A binder for this NUDIX domain-containing protein from Actinomycetes faces a problem of mixed charge. The site is rich in carboxylates, but arginines stand among them and a few leucines offer nonpolar surface, so a side chain that suits one neighbor may repel the next.

The target's sequence is MPWTVGERFVDSDLAVPLHAVSVTGVVFKDDGRLLVIKRADDGTWVPPGGLLETDEAVERGVVREVFEETGVTVRPVRLTGVYKNISLRTISIAFLCRAETGEPSVSDEAVDVRWMTPKEADAVLPPLRALRVRDALDPNGPFVRSY

The starting design, an 89-residue minibinder, is MSRAELKERVRKAFKKFIRAIRRFYAENGRLPTREEAVELAREAFAEVDPVTFGRVLRQLLEQLEILHRAFDEAKDPDESDEIMDDLGN

Computed backbone of the complex, before any changes:
């Protein structure tokens, strides 16, 4: 790596413009159901996703995170949204994905992994995660949202 | 251990740390203090050699500081929950 994580502490009072980047896979199978995980840490339902590596292409990160959390191999189809949390300095990039191989399996990060209809997912996902799913299904996308 | 294997271990340990922070919040209704976060990090990085852990610890604590400031700026508990929802996601 050109530089190592944690080598020099950035004083946040100086407002260095660095962001954490994460990815989200909005994964559908042929019958229209969405892949979701129940997080081990707080029990919330979310689409699979996580932090992007600094030396990793965005679509590669989507495929990797979905596989690590669910055991499902996916193909990214298209960008569906970019979401910025201003105060946390995070940018999340969401992709619509098609499931290709593998069966849902639990992991250290996911105590449950399910295929849900969009209606079922909307009922259990936190509002900002449900929005990412609705955005992925909206033909007027992709969307850029800040909050 | 190869460089790729070390990178993978560090990445997994970092994910465990973020998960530990989220769990702490869910269980306690507050963010961990710096001292509490160091212990969570030590546990998350238990399978990473101490030299590598030492190199990344500063960034882990910087992430915690950003999180604390985001919480200080939150207007109400709903905004705090949104911040936690985005952590590492």
């Amino acid at each position: 790596m050109p530089w190592t994580v944690g080598e020099r502490f950035v004083d946040s009072d100086l407002a260095v413009p660095l962001h954490a980047v994460s990815v989200t896979g909005v994964v559908f199978k042929d019958d229209g159901r969405l892949l979701v995980i129940k997080r081990a840490d707080d029990g919330t339902w979310v689409p699979p996703g996580g932090l992007l590596e600094t030396d990793e292409a965005v679509e590669r990160g989507v495929v990797r995170e979905v596989f690590e959390e669910t055991g499902v191999t996916v193909r990214p189809v298209r960008l569906t949204g970019v979401y910025k949390n201003i105060s946390l300095r995070t940018i999340s990039i969401a992709f619509l994905c098609r499931a290709e191989t593998g069966e849902p399996s639990v992991s250290d990060e996911a105590v449950d992994v399910r295929w849900m209809t969009p209606k079922e997912a909307d009922a259990v996902l936190p509002p900002l995660r449900a929005l990412r799913v609705r955005d992925a299904l909206d033909p007027n996308g992709p969307f850029v949202r800040s909050y | 251990m190869s460089r790729a294997e070390l990178k993978e271990r560090v990445r997994k340990a970092f994910k465990k740390f973020i998960r530990a922070i989220r769990r702490f919040y869910a269980e306690n209704g507050r963010l961990p203090t710096r001292e509490e976060a160091v212990e969570l990090a030590r546990e998350a990085f238990a399978e990473v050699d101490p030299v590598t852990f030492g190199r990344v610890l500063r960034q882990l604590l910087e992430q915690l500081e950003i999180l604390h400031r985001a919480f200080d700026e939150a207007k109400d508990p709903d905004e705090s929950d949104e911040i936690m929802d985005d952590l590492g996601n």

The binder's helix 1 lays basic side chains along the target's acidic residues, helix 3 rests near target S87 and L88, and helix 4 brings acidic groups toward target R129 and R132. All structures and binding effects described here come from computed models of the complex, not from measurement. Each round makes one or more swaps in the parent, the best binder so far, and is compared with it.

The first round, I83→W, reduces predicted binding. In the parent, this helix 4 isoleucine lies against target L88, a compact pairing of two aliphatic groups. The tryptophan cannot be placed reliably, so crowding by its large ring is only a plausible explanation.

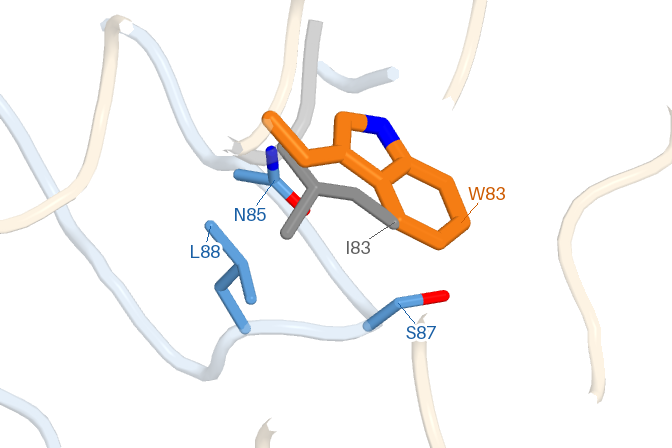
I83→W is shown near target N85, S87 and L88, with the old side chain gray, the new one orange and target residues blue. Here and below, any dashes link polar atoms that lie close in one sampled model; the text follows the consensus of the predictions, so the two can differ.

With A26→G in helix 1, predicted affinity falls. The alanine's methyl group touches target D42, and the glycine variant gives no dependable geometry. Glycine removes that methyl and tends to loosen helices, either of which could matter.

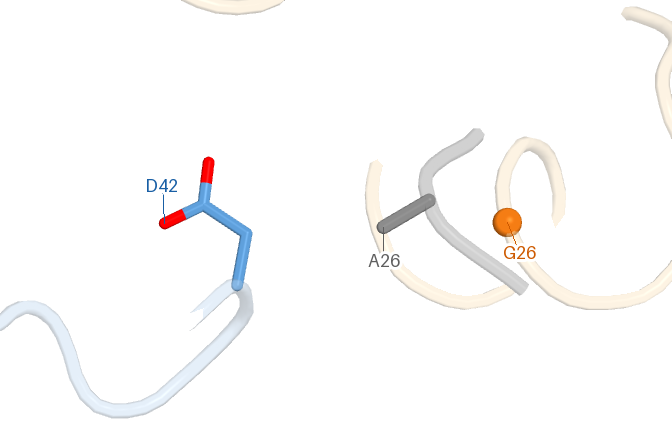
A26→G is shown beside target D42.

R19→D is predicted to diminish binding. This helix 1 arginine rests on target D41, with target D108 and E109 nearby. The aspartate's position is uncertain, but a carboxylate would probably be repelled by such neighbors.

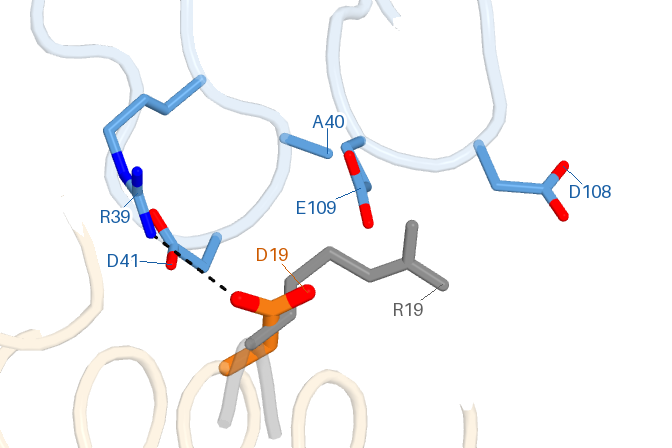
R19→D is shown with target R39, A40, D41, D108 and E109.

Predicted binding is improved by D85→N in helix 4, and the variant becomes the parent. Both residues lie against target P126 and make a backbone hydrogen bond with target R129, while binder N89 loses a hydrogen bond to target R39. These contacts do not explain the gain, though a neutral amide may be cheaper to shield from water than a charge.

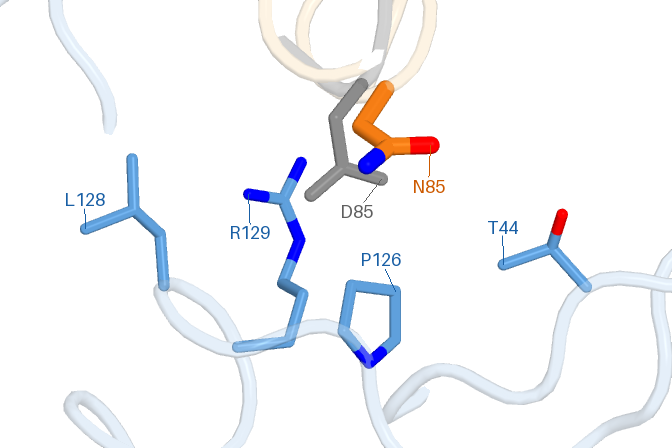
D85→N is shown with target T44, P126, L128 and R129.

The pair R22→K/E62→M sharply reduces predicted binding. In the parent, R22 of helix 1 forms salt bridges with target D41 and D42 and lies against target R39, while E62 of helix 3 touches target V5 and F9. Neither replacement is located with confidence, and the loss cannot be assigned to one swap.

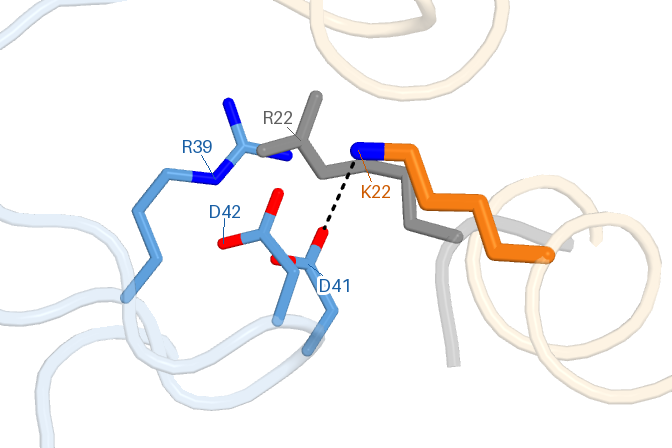
R22→K is shown with target R39, D41 and D42.

G88→T, in the binder's C-terminal loop, lowers predicted affinity. Glycine only grazes target G50 and L51, whereas threonine settles against L51. Binder N85 also gains a backbone hydrogen bond with target R39, and binder N89 gains one with target G49. The added contacts leave the loss unexplained, although a branched residue may strain a backbone suited to glycine.

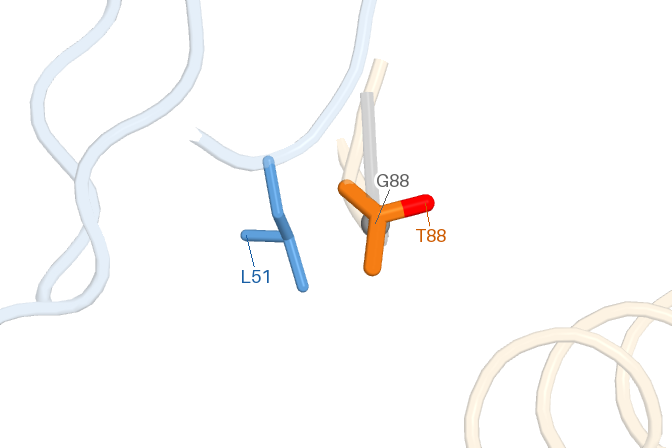
G88→T is shown beside target L51.

Predicted affinity rises with R34→K/E82→V, and both swaps pass into the parent. In helix 2, the arginine just brushes target V5 and the lysine keeps no lasting contact. In helix 4, the glutamate touches target L128, while valine touches both L128 and Y147. A nonpolar group suits that leucine and aromatic ring, making valine the likelier contributor, though this round does not separate the two.

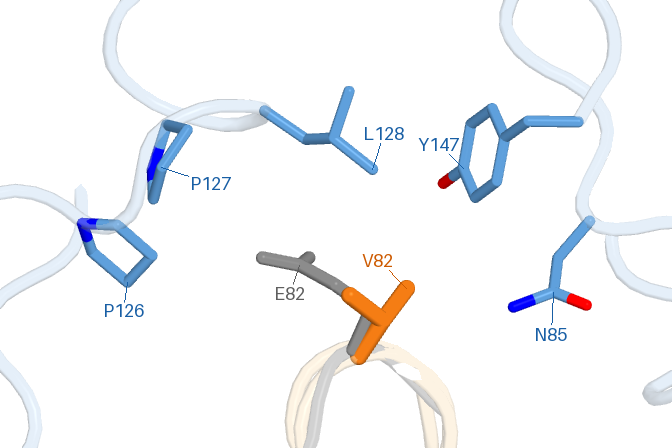
E82→V is shown with target N85, P126, P127, L128 and Y147.

R22→Q is predicted to diminish binding greatly. Glutamine still touches target D41 and replaces the like-charge encounter with target R39 by a hydrogen bond. However, the salt bridge to D41 disappears, and binder A26 loses touch with target D42. The ion pair appears to be worth more than the relief of repulsion, even with a new hydrogen bond from binder N85 to target R129.

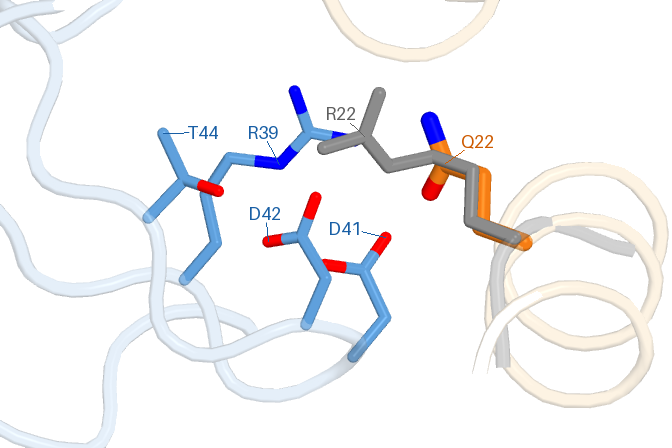
R22→Q is shown with target R39, D41, D42 and T44.

F14→R in helix 1 is predicted to boost binding and is carried forward. The phenylalanine rests on target L51, whereas the arginine only skims L51 and E53. Elsewhere, binder R19 gains contact with target D108, and binder R11 loses its salt bridge to target E53. No direct contact accounts for the gain; extra positive charge facing an acidic surface is one possible cause.

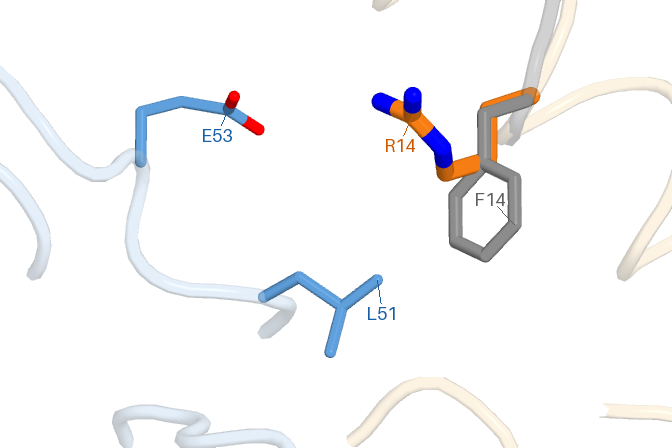
F14→R is shown with target L51 and E53.

Predicted binding is essentially unchanged by L87→F in the binder's terminal loop, so the parent stays. The ring makes fuller contact with target L88 than the leucine does. Binder R22 gains a salt bridge to target D42, while binder R19 loses contact with target D41, and these shifts may offset one another.

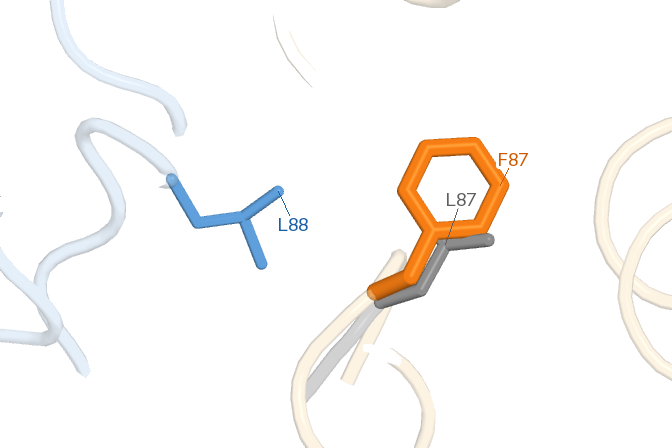
L87→F is shown beside target L88.

With R11→Q/L87→F, predicted affinity falls steeply. The phenylalanine again meets target L88. In helix 1, glutamine keeps the arginine's contact with target E53 but gives up its salt bridge to target E68, and binder K15 packs less closely with target E109. Because L87→F alone is neutral in this parent, the loss points to R11→Q. As at position 22, the positive charge seems valuable despite a nearby target arginine, here R64.

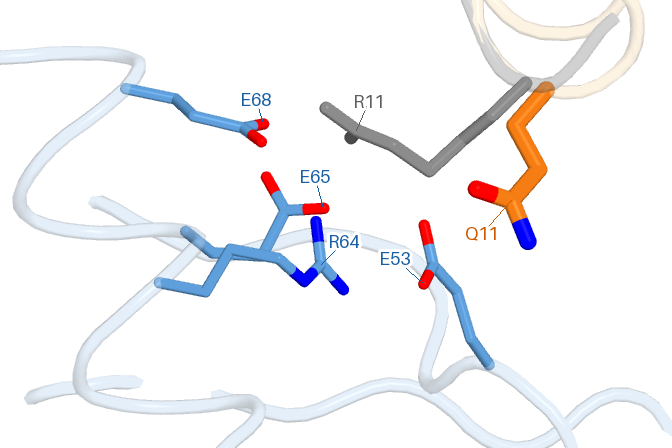
R11→Q is shown with target E53, R64, E65 and E68.

A70→G/N85→F brings a large drop in predicted binding. In helix 3, glycine retains little of the alanine's contact with target S87, and binder R69 loses a salt bridge to target D11. In helix 4, phenylalanine keeps the backbone hydrogen bonds with target R39 and R129 and adds contact with target T44 and P126. A loosened helix or a bulky ring in polar surroundings could be responsible, but neither swap is tested alone.

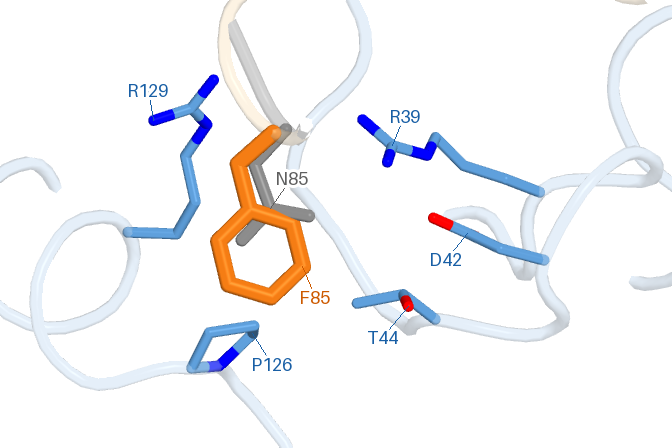
The binder's N85→F is shown with target R39, D42, T44, P126 and R129.

The reversal K34→R leaves predicted affinity about level, and lysine is retained. Arginine reaches target W3, where lysine has no consistent partner, to no evident benefit. This indifference supports the inference that E82→V supplied the earlier gain.

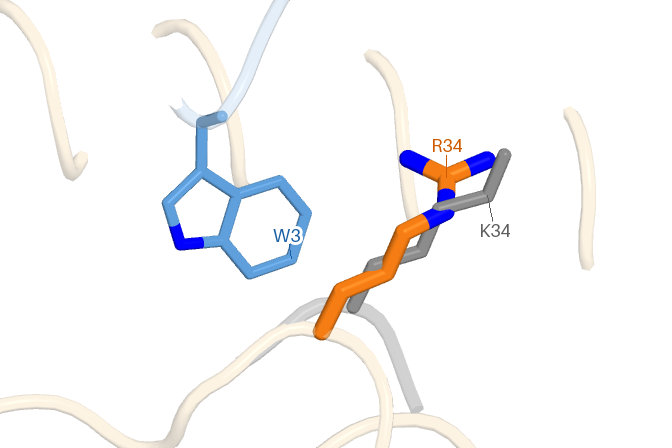
K34→R is shown beside target W3.

Predicted binding is reduced by L67→I in helix 3. Both isomers make only glancing contact with target L88, but binder R69 loses its salt bridge to target D11. Branching closer to the backbone may shift the helix or disturb the binder's own packing.

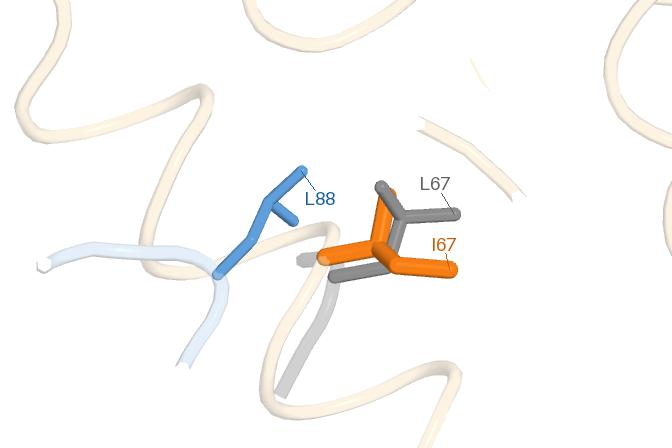
L67→I is shown beside target L88.

K15→H in helix 1 makes predicted affinity fall. Lysine forms salt bridges with target E65, E68 and E109, whereas histidine offers only a hydrogen bond to E109. Binder R19 also loses contact with target D108. A shorter, mostly neutral side chain seems a poor substitute for a flexible cation among these carboxylates.

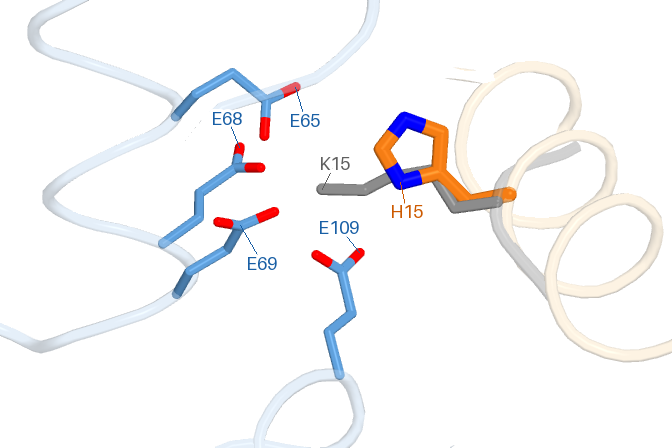
K15→H is shown with target E65, E68, E69 and E109.

R19→K/R69→E has no appreciable effect on predicted binding, and the parent stands. Lysine still touches target D41 and E109, but exchanges the salt bridge to E109 for a hydrogen bond to the backbone of target D108. At position 69, arginine pairs with target D11 while sitting close to target R89, and glutamate pairs with R89 instead. Either charge thus finds a partner, although opposing effects of the two swaps cannot be excluded.

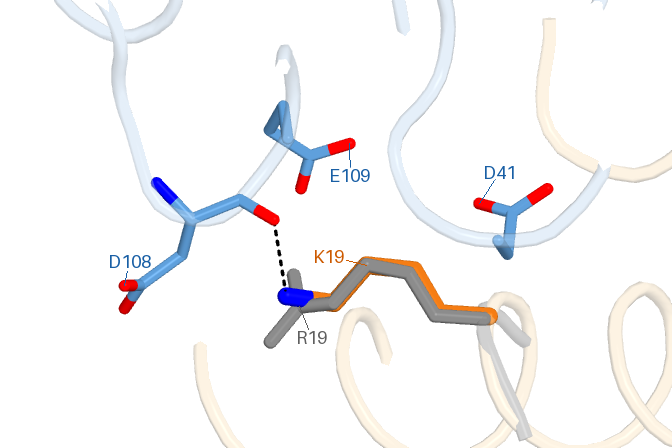
R19→K is shown with target D41, D108 and E109.

The best design carries F14→R/R34→K/E82→V/D85→N. Its predicted binding is much improved over the start, and its interface is modelled with confidence.

Its sequence is MSRAELKERVRKARKKFIRAIRRFYAENGRLPTKEEAVELAREAFAEVDPVTFGRVLRQLLEQLEILHRAFDEAKDPDESDVIMNDLGN

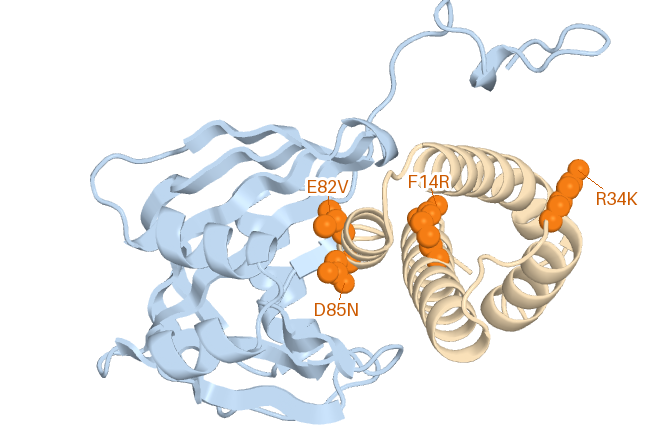
The final complex is shown with the target pale blue, the binder pale orange and the side chains that differ from the start as orange spheres.

The predictions favor, above all, long cationic side chains on the binder's helix 1: R11 toward target E68, K15 among target E65, E68 and E109, and R22 at target D41. Arginine is also favored over phenylalanine at position 14, and position 19 appears to accept either basic residue. On helix 4, they favor compact nonpolar groups, with V82 against target L128 and Y147 and I83 against target L88, and a neutral amide at position 85. Binder D86 pairs with target R129 and R132, though its importance is untested.

The models argue against neutralizing or reversing the helix 1 cations, placing glycine at binder position 26, or introducing tryptophan at 83, isoleucine at 67 or threonine at 88. Added contact alone, as at binder positions 34, 87 and 88, brings no predicted gain, so the safer choice is to match each side chain's charge and size to its neighbors on the target.